# Substitutions in a minibinder against a stage 0 sporulation protein A homolog

The target was a stage 0 sporulation protein A homolog from Eubacteriales, possibly a single domain of it.

Target sequence: MLKRKPVVLLIEDNENVNAANRQLLEREGYTVRIARSIAEAKRHTTGEEKVALLDIDLPDSDGLSFLPELCHLTDAVLVLSGNKEAAAMAVEGGAQGFIGKPYRLDELCRKVRTLVEPENAATAGRTQACQILPAFQQTKR

Starting binder, 76 residues: MSERERELRRLLREIRRLKKSLEDNYTIFSFINTEAERRGEMTEEDRAEAERIYTIMREIDARIKAAERAVEELLA

Backbone model:
């Protein structure tokens, strides 16, 4: 069995933001790949990505238009936007989650972990529906 | 397309780019603070960098507000 870190794809044009998020996500145990544009993401997406983080506020492209394609190429897509109204459109486009900007870095890490780790649900975003076990009762309320 | 409509579109694109830049700087600001907290220490270098970024953020915010006022003037 190969020892492989889950792959996270960052689609973000700002080099300093990418450096910060790479450091955070690599510390969390992920391999990080970066695409600085939609065109670059199309060339670099391999289909092995567990999560893609898509900044739809990219200045030169319509990230929402790319979202359905990205959902087919990767296991799950987490959308980032400063426009809270985009959340509903992101979910309709197939996104597995949404982060409003400005965001807390622990929120980013937590949402990525949720998409990567629980029940290997990473494949559910591409091939099968996620199943929630009824036996998980509300003991934490 | 009229000159007014062309100027409006230019200002709206500028506002969008400025807001993206503001949000990007906020992310970097947050990263500095998170790393300092993880280390248990805020260094002089961390503090100076955070203050520089905060100053940049205030400048960007002022430019956003000025551009928003320009949009309002075009629509008046």
């Amino acid at each position: 069995m190969l020892k492989r870190k889950p792959v996270v794809l960052l689609i973000e044009d700002n080099e300093n933001v990418n450096a910060a998020n790479r450091q955070l996500l690599e510390r969390e145990g992920y391999t990080v790949r970066i695409a600085r544009s939609i065109a670059e993401a199309k060339r670099h997406t391999t289909g092995e990505e567990k999560v893609a983080l898509l900044d739809i506020d990219l200045p030169d492209s319509d990230g929402l238009s790319f979202l359905p394609e990205l959902c087919h190429l990767t296991d799950a897509v987490l959308v980032l936007s400063g426009n809270k109204e985009a959340a509903a459109m992101a979910v309709e486009g197939g996104a597995q989650g949404f982060i409003g900007k400005p965001y807390r870095l622990d929120e980013l890490c937590r949402k990525v972990r949720t998409l990567v780790e629980p029940e290997n649900a990473a494949t559910a975003g591409r091939t099968q529906a996620c199943q929630i076990l009824p036996a998980f009762q509300q003991t934490k309320r | 397309m009229s000159e007014r409509e062309r100027e409006l579109r230019r200002l709206l694109r500028e506002i969008r780019r400025l807001k993206k830049s503001l949000e990007d700087n906020y992310t970097i600001f947050s990263f500095i603070n998170t790393e300092a907290e993880r280390r248990g220490e805020m260094t002089e270098e961390d503090r100076a960098e955070a203050e520089r970024i905060y100053t940049i953020m205030r400048e960007i915010d002022a430019r956003i507000k000025a551009a928003e006022r320009a949009v309002e003037e075009l629509l008046a």

The binder met the target along its first helix. At one end of the site, binder Lys20 formed salt bridges with an acidic cluster of target Glu12, Asp13 and Asp55. In the middle, binder Glu23 and Tyr26 lay against target Lys101 and Pro102, while binder Asp24 and Ile28 touched the stretch from target Asn14 to Val17. Further along, binder Phe31 rested on target Ala20, Gln23 and Leu105, and binder Glu35 and Arg38 met target Arg27.

All structures and effects here came from comparing predicted complexes, and none was measured. Each step made several substitutions in the template, meaning the best binder up to that point.

## Step 1. Positions 16, 23 and 26

Changing arginine 16 to tryptophan, glutamate 23 to lysine and tyrosine 26 to tryptophan was predicted to be severely damaging. The variant could not be placed reliably on the target, so its contacts were unknown. Glu23 had formed a salt bridge with target Lys101, which a lysine would probably repel. Tryptophan may also have fitted target Pro102 less well than Tyr26 had. Binder Arg16 had made no lasting contact.

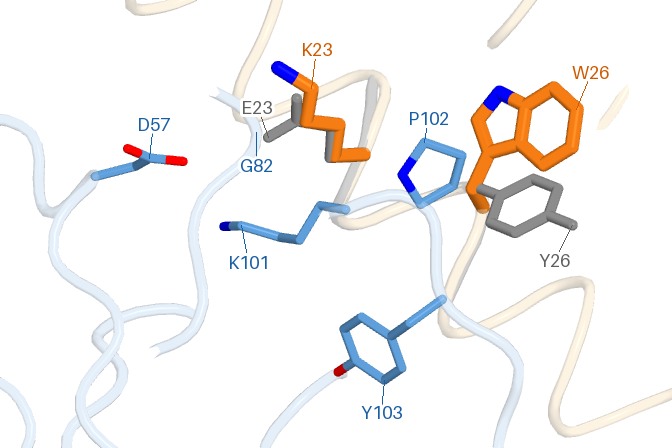
Glutamate 23 to lysine and tyrosine 26 to tryptophan, overlaid on the template's pose near target Asp57, Lys101 and Pro102, with old side chains gray, new ones orange and target residues blue. Throughout, dashed lines are the polar contacts of just the one model drawn; the text follows the consensus of the predictions, so the two can differ.

## Step 2. Positions 16, 20, 28 and 35

With arginine 16 to glutamate, lysine 20 to tyrosine, isoleucine 28 to leucine and glutamate 35 to isoleucine, computed binding went down sharply. No dependable pose emerged. Neutral side chains could replace neither the salt bridges from Lys20 to the target's acidic cluster nor the one from Glu35 to target Arg27. Losing charge pairs at both ends of the site was a plausible cause.

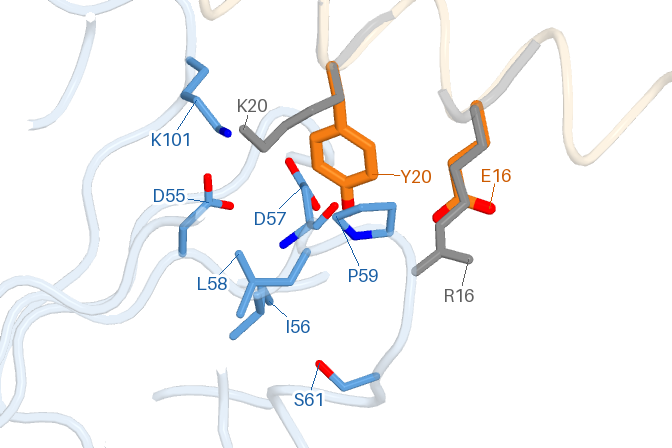
Lysine 20 to tyrosine and arginine 16 to glutamate, overlaid on the template's pose near target Asp55, Asp57 and Lys101.

## Step 3. Positions 16, 31 and 35

A variant with arginine 16 to serine, phenylalanine 31 to leucine and glutamate 35 to histidine was predicted to bind far more weakly. Its position on the target was uncertain. Leucine is hydrophobic but may have been too small to span target Ala20, Gln23 and Leu105 as the ring had. Histidine offered no negative charge to target Arg27.

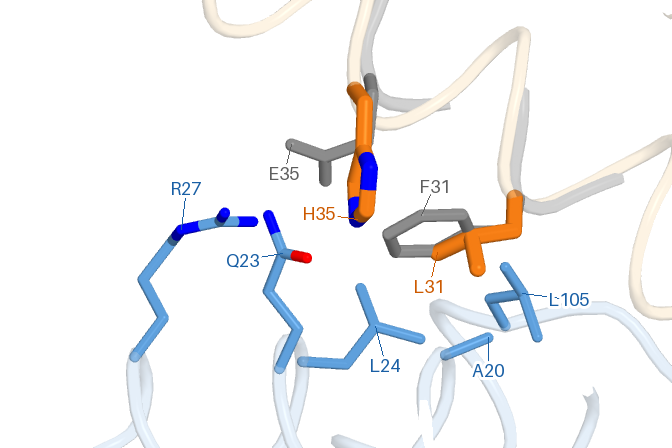
Phenylalanine 31 to leucine and glutamate 35 to histidine, overlaid on the template's pose near target Ala20, Gln23, Arg27 and Leu105.

## Step 4. Positions 23, 26 and 30

Together, glutamate 23 to tyrosine, tyrosine 26 to phenylalanine and serine 30 to aspartate were predicted to improve binding. Tyr23 gave up the salt bridge to target Lys101, but it also removed a negative charge from beside target Asp57 and lay across target Gly82, Lys101 and Pro102. Phe26 kept the contact with target Pro102 without needing a hydroxyl.

Ser30 had only grazed target Leu105. Asp30 sat against that residue, hydrogen-bonded to its backbone and formed a salt bridge with target Arg104. Elsewhere, binder Lys20 gained contact with target Leu58, and binder Glu35 a hydrogen bond to target Gln23. Both the broader packing and the new polar contacts could have helped. This variant became the template.

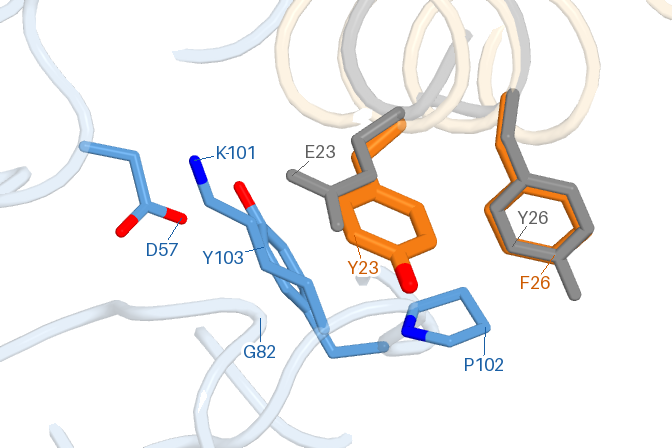
Glutamate 23 to tyrosine and tyrosine 26 to phenylalanine, with target Asp57, Gly82, Lys101 and Pro102.

## Step 5. Positions 24, 26, 31 and 34

The combination of aspartate 24 to methionine, phenylalanine 26 to methionine, phenylalanine 31 to tryptophan and threonine 34 to valine was predicted to impair binding greatly. No trustworthy complex was obtained. Asp24 had sat close to the target's acidic cluster, but it had also hydrogen-bonded to target Asn14, so removing its charge was not necessarily a gain. Methionine 26 offered target Pro102 no ring, and tryptophan may have crowded the site of Phe31. Thr34 had hardly reached target Leu105.

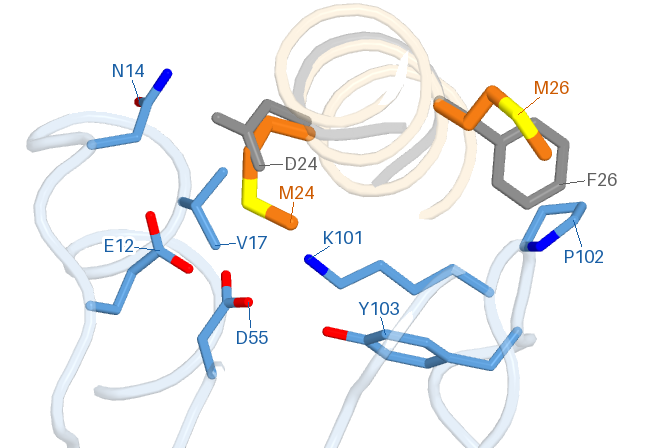
Aspartate 24 and phenylalanine 26 each to methionine, overlaid on the template's pose near target Asn14, Val17 and Pro102.

## Step 6. Positions 28, 33, 34 and 73

Computed binding went up with isoleucine 28 to valine, asparagine 33 to leucine, threonine 34 to isoleucine and glutamate 73 to alanine. Where threonine had just brushed target Leu105, the larger, nonpolar Ile34 packed against both target Leu24 and Leu105. Nearby contacts also grew: binder Thr27 reached target Leu105, binder Asp30 packed against target Arg104, and binder Phe31 reached target Leu24.

Val28 kept target Asn16 but lost Val17, and binder positions 33 and 73 had no lasting contact before or after. Better coverage of the two target leucines was the likeliest explanation, although Ile34 was not tested alone. All four substitutions were carried into the new template.

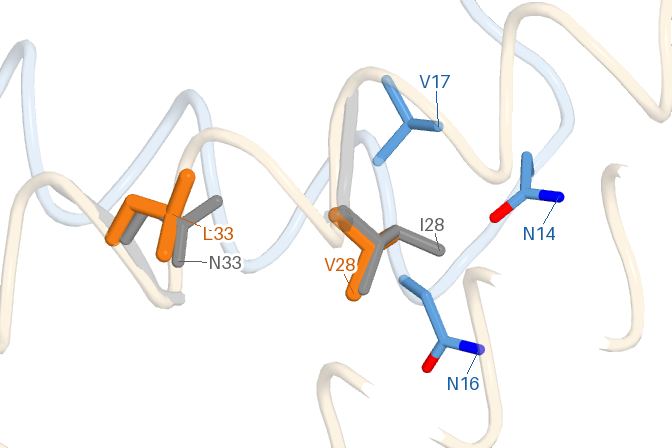
Isoleucine 28 to valine and asparagine 33 to leucine, with target Asn14, Asn16 and Val17.

## Step 7. Positions 2, 12 and 59

Serine 2 to threonine, leucine 12 to arginine and glutamate 59 to aspartate were predicted to be tolerated, with essentially no change. None of these binder positions engaged the target in either version, which probably explained why even an added charge mattered so little. The template was kept.

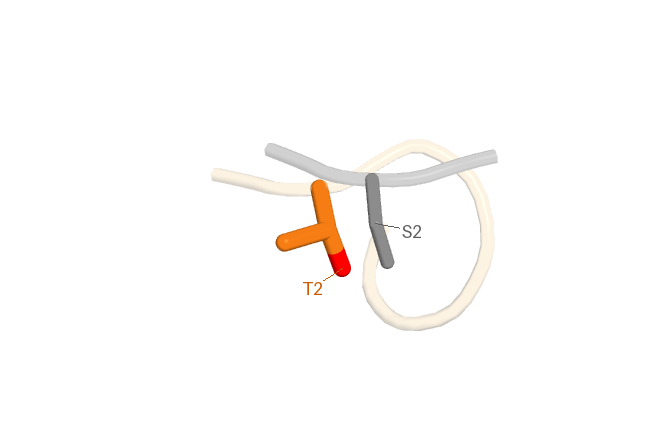
Serine 2 to threonine, with no target residue close enough to draw.

## Step 8. Positions 20, 26, 31 and 35

Substituting lysine 20 to asparagine, phenylalanine 26 to histidine, phenylalanine 31 to proline and glutamate 35 to tyrosine was predicted to be highly damaging. The binder found no convincing pose. The set removed the charges facing the target's acidic cluster and Arg27, along with both phenyl rings. Proline, which lacks a backbone amide hydrogen, may also have distorted the binding helix.

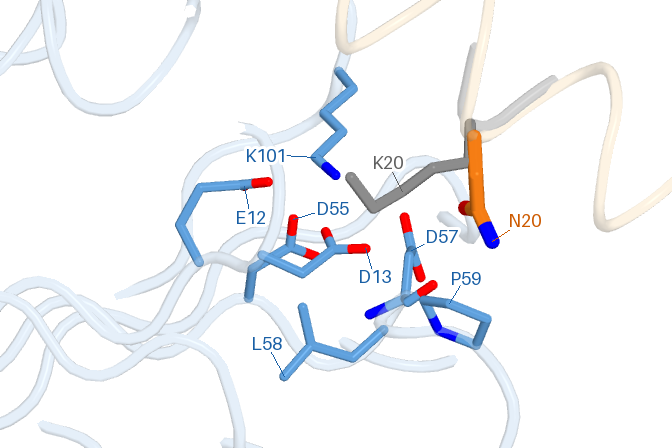
Lysine 20 to asparagine, overlaid on the template's pose near target Glu12, Asp13 and Asp55.

## Step 9. Positions 23, 30 and 31

After tyrosine 23 to arginine, aspartate 30 to alanine and phenylalanine 31 to leucine, the design was predicted to bind much more weakly. Its placement was unreliable. Arginine would bring a positive charge next to target Lys101, as lysine would have in step 1. Alanine could not reproduce Asp30's bonds to target Arg104 and the Leu105 backbone, and leucine again reduced the bulk at binder position 31.

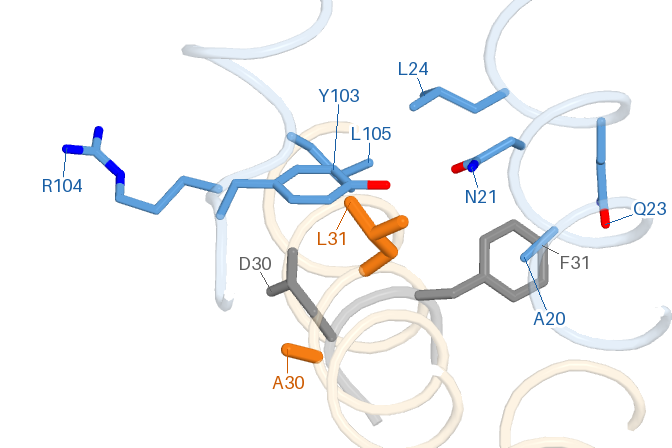
Phenylalanine 31 to leucine and aspartate 30 to alanine, with target Ala20, Leu24, Arg104 and Leu105.

## Step 10. Positions 1, 2 and 54

Computed binding held about level with methionine 1 to proline, serine 2 to threonine and tyrosine 54 to alanine. The first two lay at the binder's N terminus and the third in its second helix, all without steady target contact. The substitutions were not carried forward.

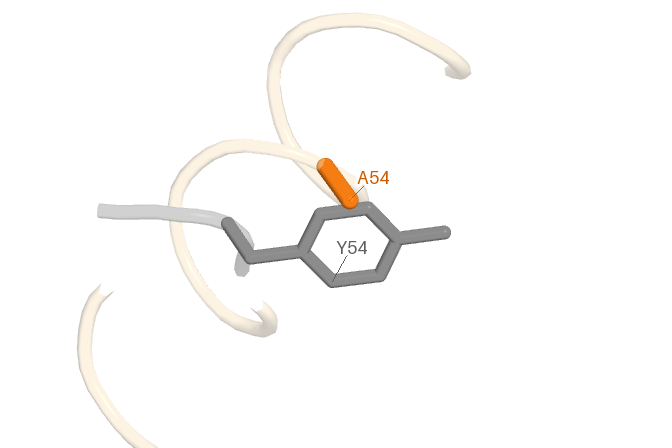
Tyrosine 54 to alanine, with no target residue within drawing range.

## Step 11. Positions 20, 23, 31 and 35

Lysine 20 to serine, tyrosine 23 to proline, phenylalanine 31 to glutamate and glutamate 35 to tyrosine sent computed binding steeply down. The arrangement of the complex was left in doubt. Likely causes included the loss of salt bridges at both ends, a proline within the helix, and a carboxylate where Phe31 had covered target Leu24 and Leu105.

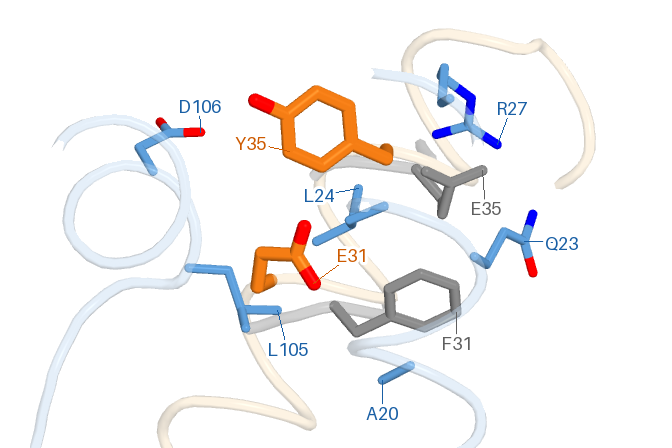
Phenylalanine 31 to glutamate and glutamate 35 to tyrosine, overlaid on the template's pose near target Gln23, Leu24, Arg27 and Leu105.

## Step 12. Positions 26, 31 and 38

The set of phenylalanine 26 to glutamate, phenylalanine 31 to tyrosine and arginine 38 to tyrosine was predicted to impair binding heavily. Tyr31 kept the same partners as the phenylalanine, and Tyr38 still lay on target Arg27, now without a like charge.

The visible losses centered on position 26. Phenylalanine had packed against target Pro102 and Arg104, whereas glutamate scarcely reached the proline. Binder Tyr23 also lost target Pro102, and binder Asp30 lost its packing and salt bridge with target Arg104. This suggested that the ring supported its neighbors' contacts, though a cost from either new tyrosine could not be excluded.

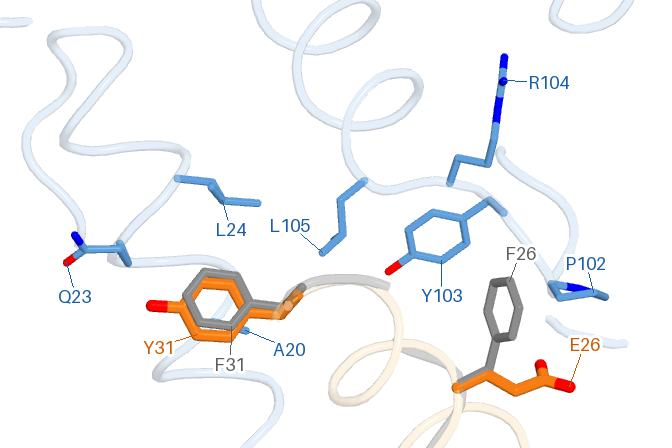
Phenylalanine 31 to tyrosine and phenylalanine 26 to glutamate, with target Leu24, Pro102, Arg104 and Leu105.

## Step 13. Positions 20, 26 and 34

With lysine 20 to arginine, phenylalanine 26 to leucine and isoleucine 34 to valine, the binder was predicted to bind far more weakly. Arg20 kept the salt bridges to the acidic cluster and added a hydrogen bond to the backbone of target Asp57, but brought its charge near target Lys101.

Leu26 retained target Pro102 but not Arg104, while Val34 lost target Leu24 and only skimmed Leu105. Binder Thr27 and Asp30 also lost their packing on target Leu105 and Arg104, respectively. Although each substitution preserved chemical class, exact size and shape appeared to matter.

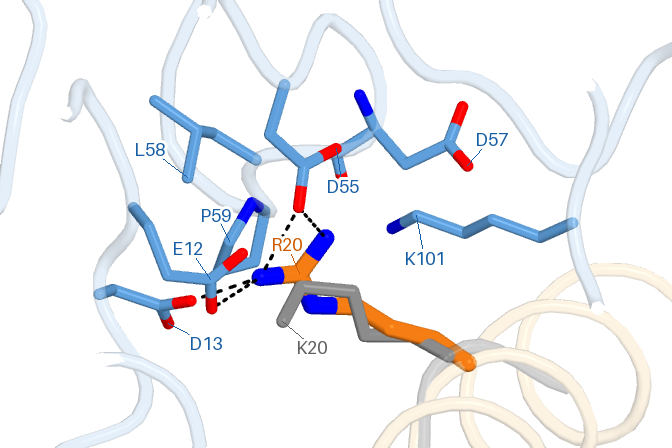
Lysine 20 to arginine, with target Glu12, Asp13, Asp55, Asp57 and Lys101.

## Step 14. Positions 20, 26 and 38

A large drop in computed binding followed lysine 20 to histidine, phenylalanine 26 to aspartate and arginine 38 to glutamine. His20, shorter and mostly uncharged, kept only the contact with target Asp57 and made no salt bridges. Asp26 made just glancing contact with target Pro102 and Tyr103. Gln38 replaced a like-charge pairing with a hydrogen bond to target Arg27, but any benefit was apparently outweighed.

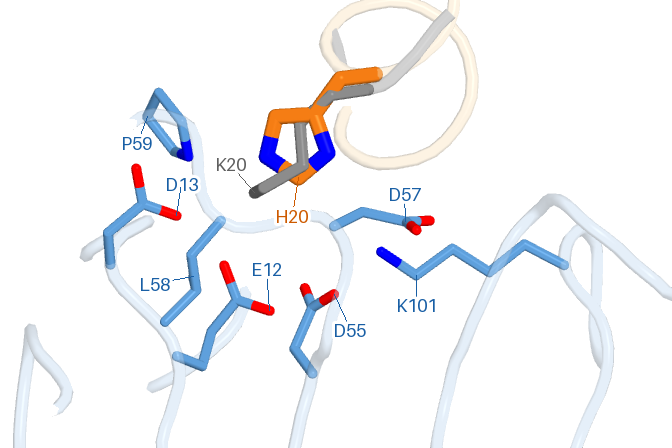
Lysine 20 to histidine, with target Glu12, Asp13, Asp55 and Asp57.

## Step 15. Positions 20, 26, 30 and 31

Combining lysine 20 to histidine, phenylalanine 26 to arginine, aspartate 30 to glutamate and phenylalanine 31 to serine was predicted to be very damaging. No well-defined complex resulted. Besides weakening the charge at position 20, the set placed an arginine by target Arg104 and probably left the hydrophobic patch under Phe31 uncovered. Whether the longer Glu30 could stand in for aspartate remained unknown.

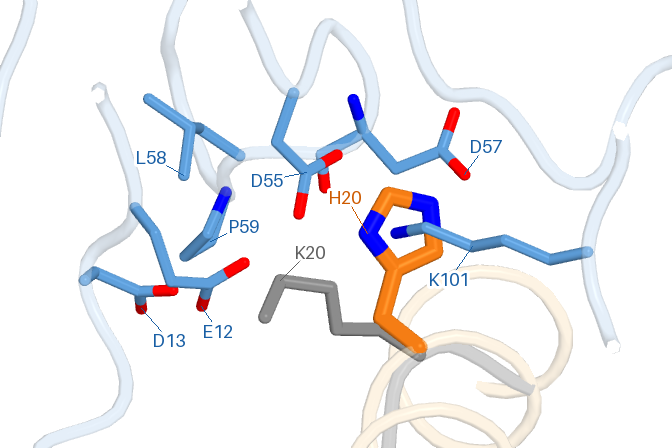
Lysine 20 to histidine, overlaid on the template's pose near target Glu12, Asp13 and Asp55.

## Step 16. Positions 1, 54 and 68

Methionine 1 to proline, tyrosine 54 to alanine and glutamate 68 to glutamine were predicted to be tolerated, leaving binding about the same. As in step 10, neither the old nor the new side chains made lasting contact with the target. The template stayed as it was.

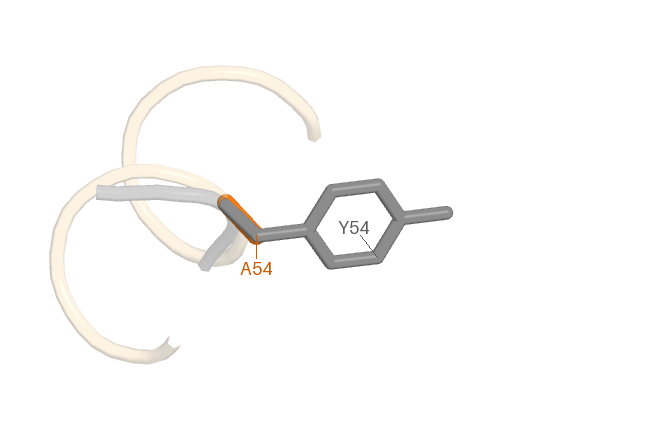
Tyrosine 54 to alanine, with no target residue near enough to show.

## The final design

The best design was the template from step 6, which also carried the substitutions of step 4. It was predicted to bind far more tightly than the starting binder, with a confidently modelled interface.

Final binder: MSERERELRRLLREIRRLKKSLYDNFTVFDFILIEAERRGEMTEEDRAEAERIYTIMREIDARIKAAERAVEALLA

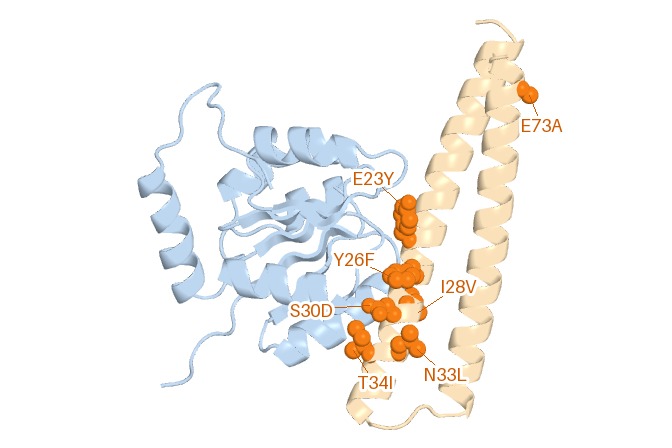
The whole final complex, with the target pale blue, the binder pale orange and the side chains that differ from the start as orange spheres.

## What the predictions favored for this target

The predictions favored a helix with complementary charges at both ends of the site and close packing between them. Because substitutions came in groups, each positional preference was an inference.

At one end, binder position 20 suited lysine, facing target Glu12, Asp13 and Asp55. At the other, position 35 suited glutamate, facing target Gln23 and Arg27. In between, the favored residues were aromatic rings at 23 and 26 over the target's Lys101 to Arg104 loop, and aspartate at 30 for target Arg104 and the Leu105 backbone. Phenylalanine at 31 and isoleucine at 34 covered target Leu24 and Leu105. Binder Asp24, Thr27, Val28 and Arg38 supplied further contacts, with less evidence about their ideal side chains.

The predictions argued against neutral residues at 20 or 35, positive charge at 23, smaller or charged replacements for the rings at 26 and 31, shortening Ile34, and proline in the binding helix. Sets confined to positions away from the interface barely changed computed binding.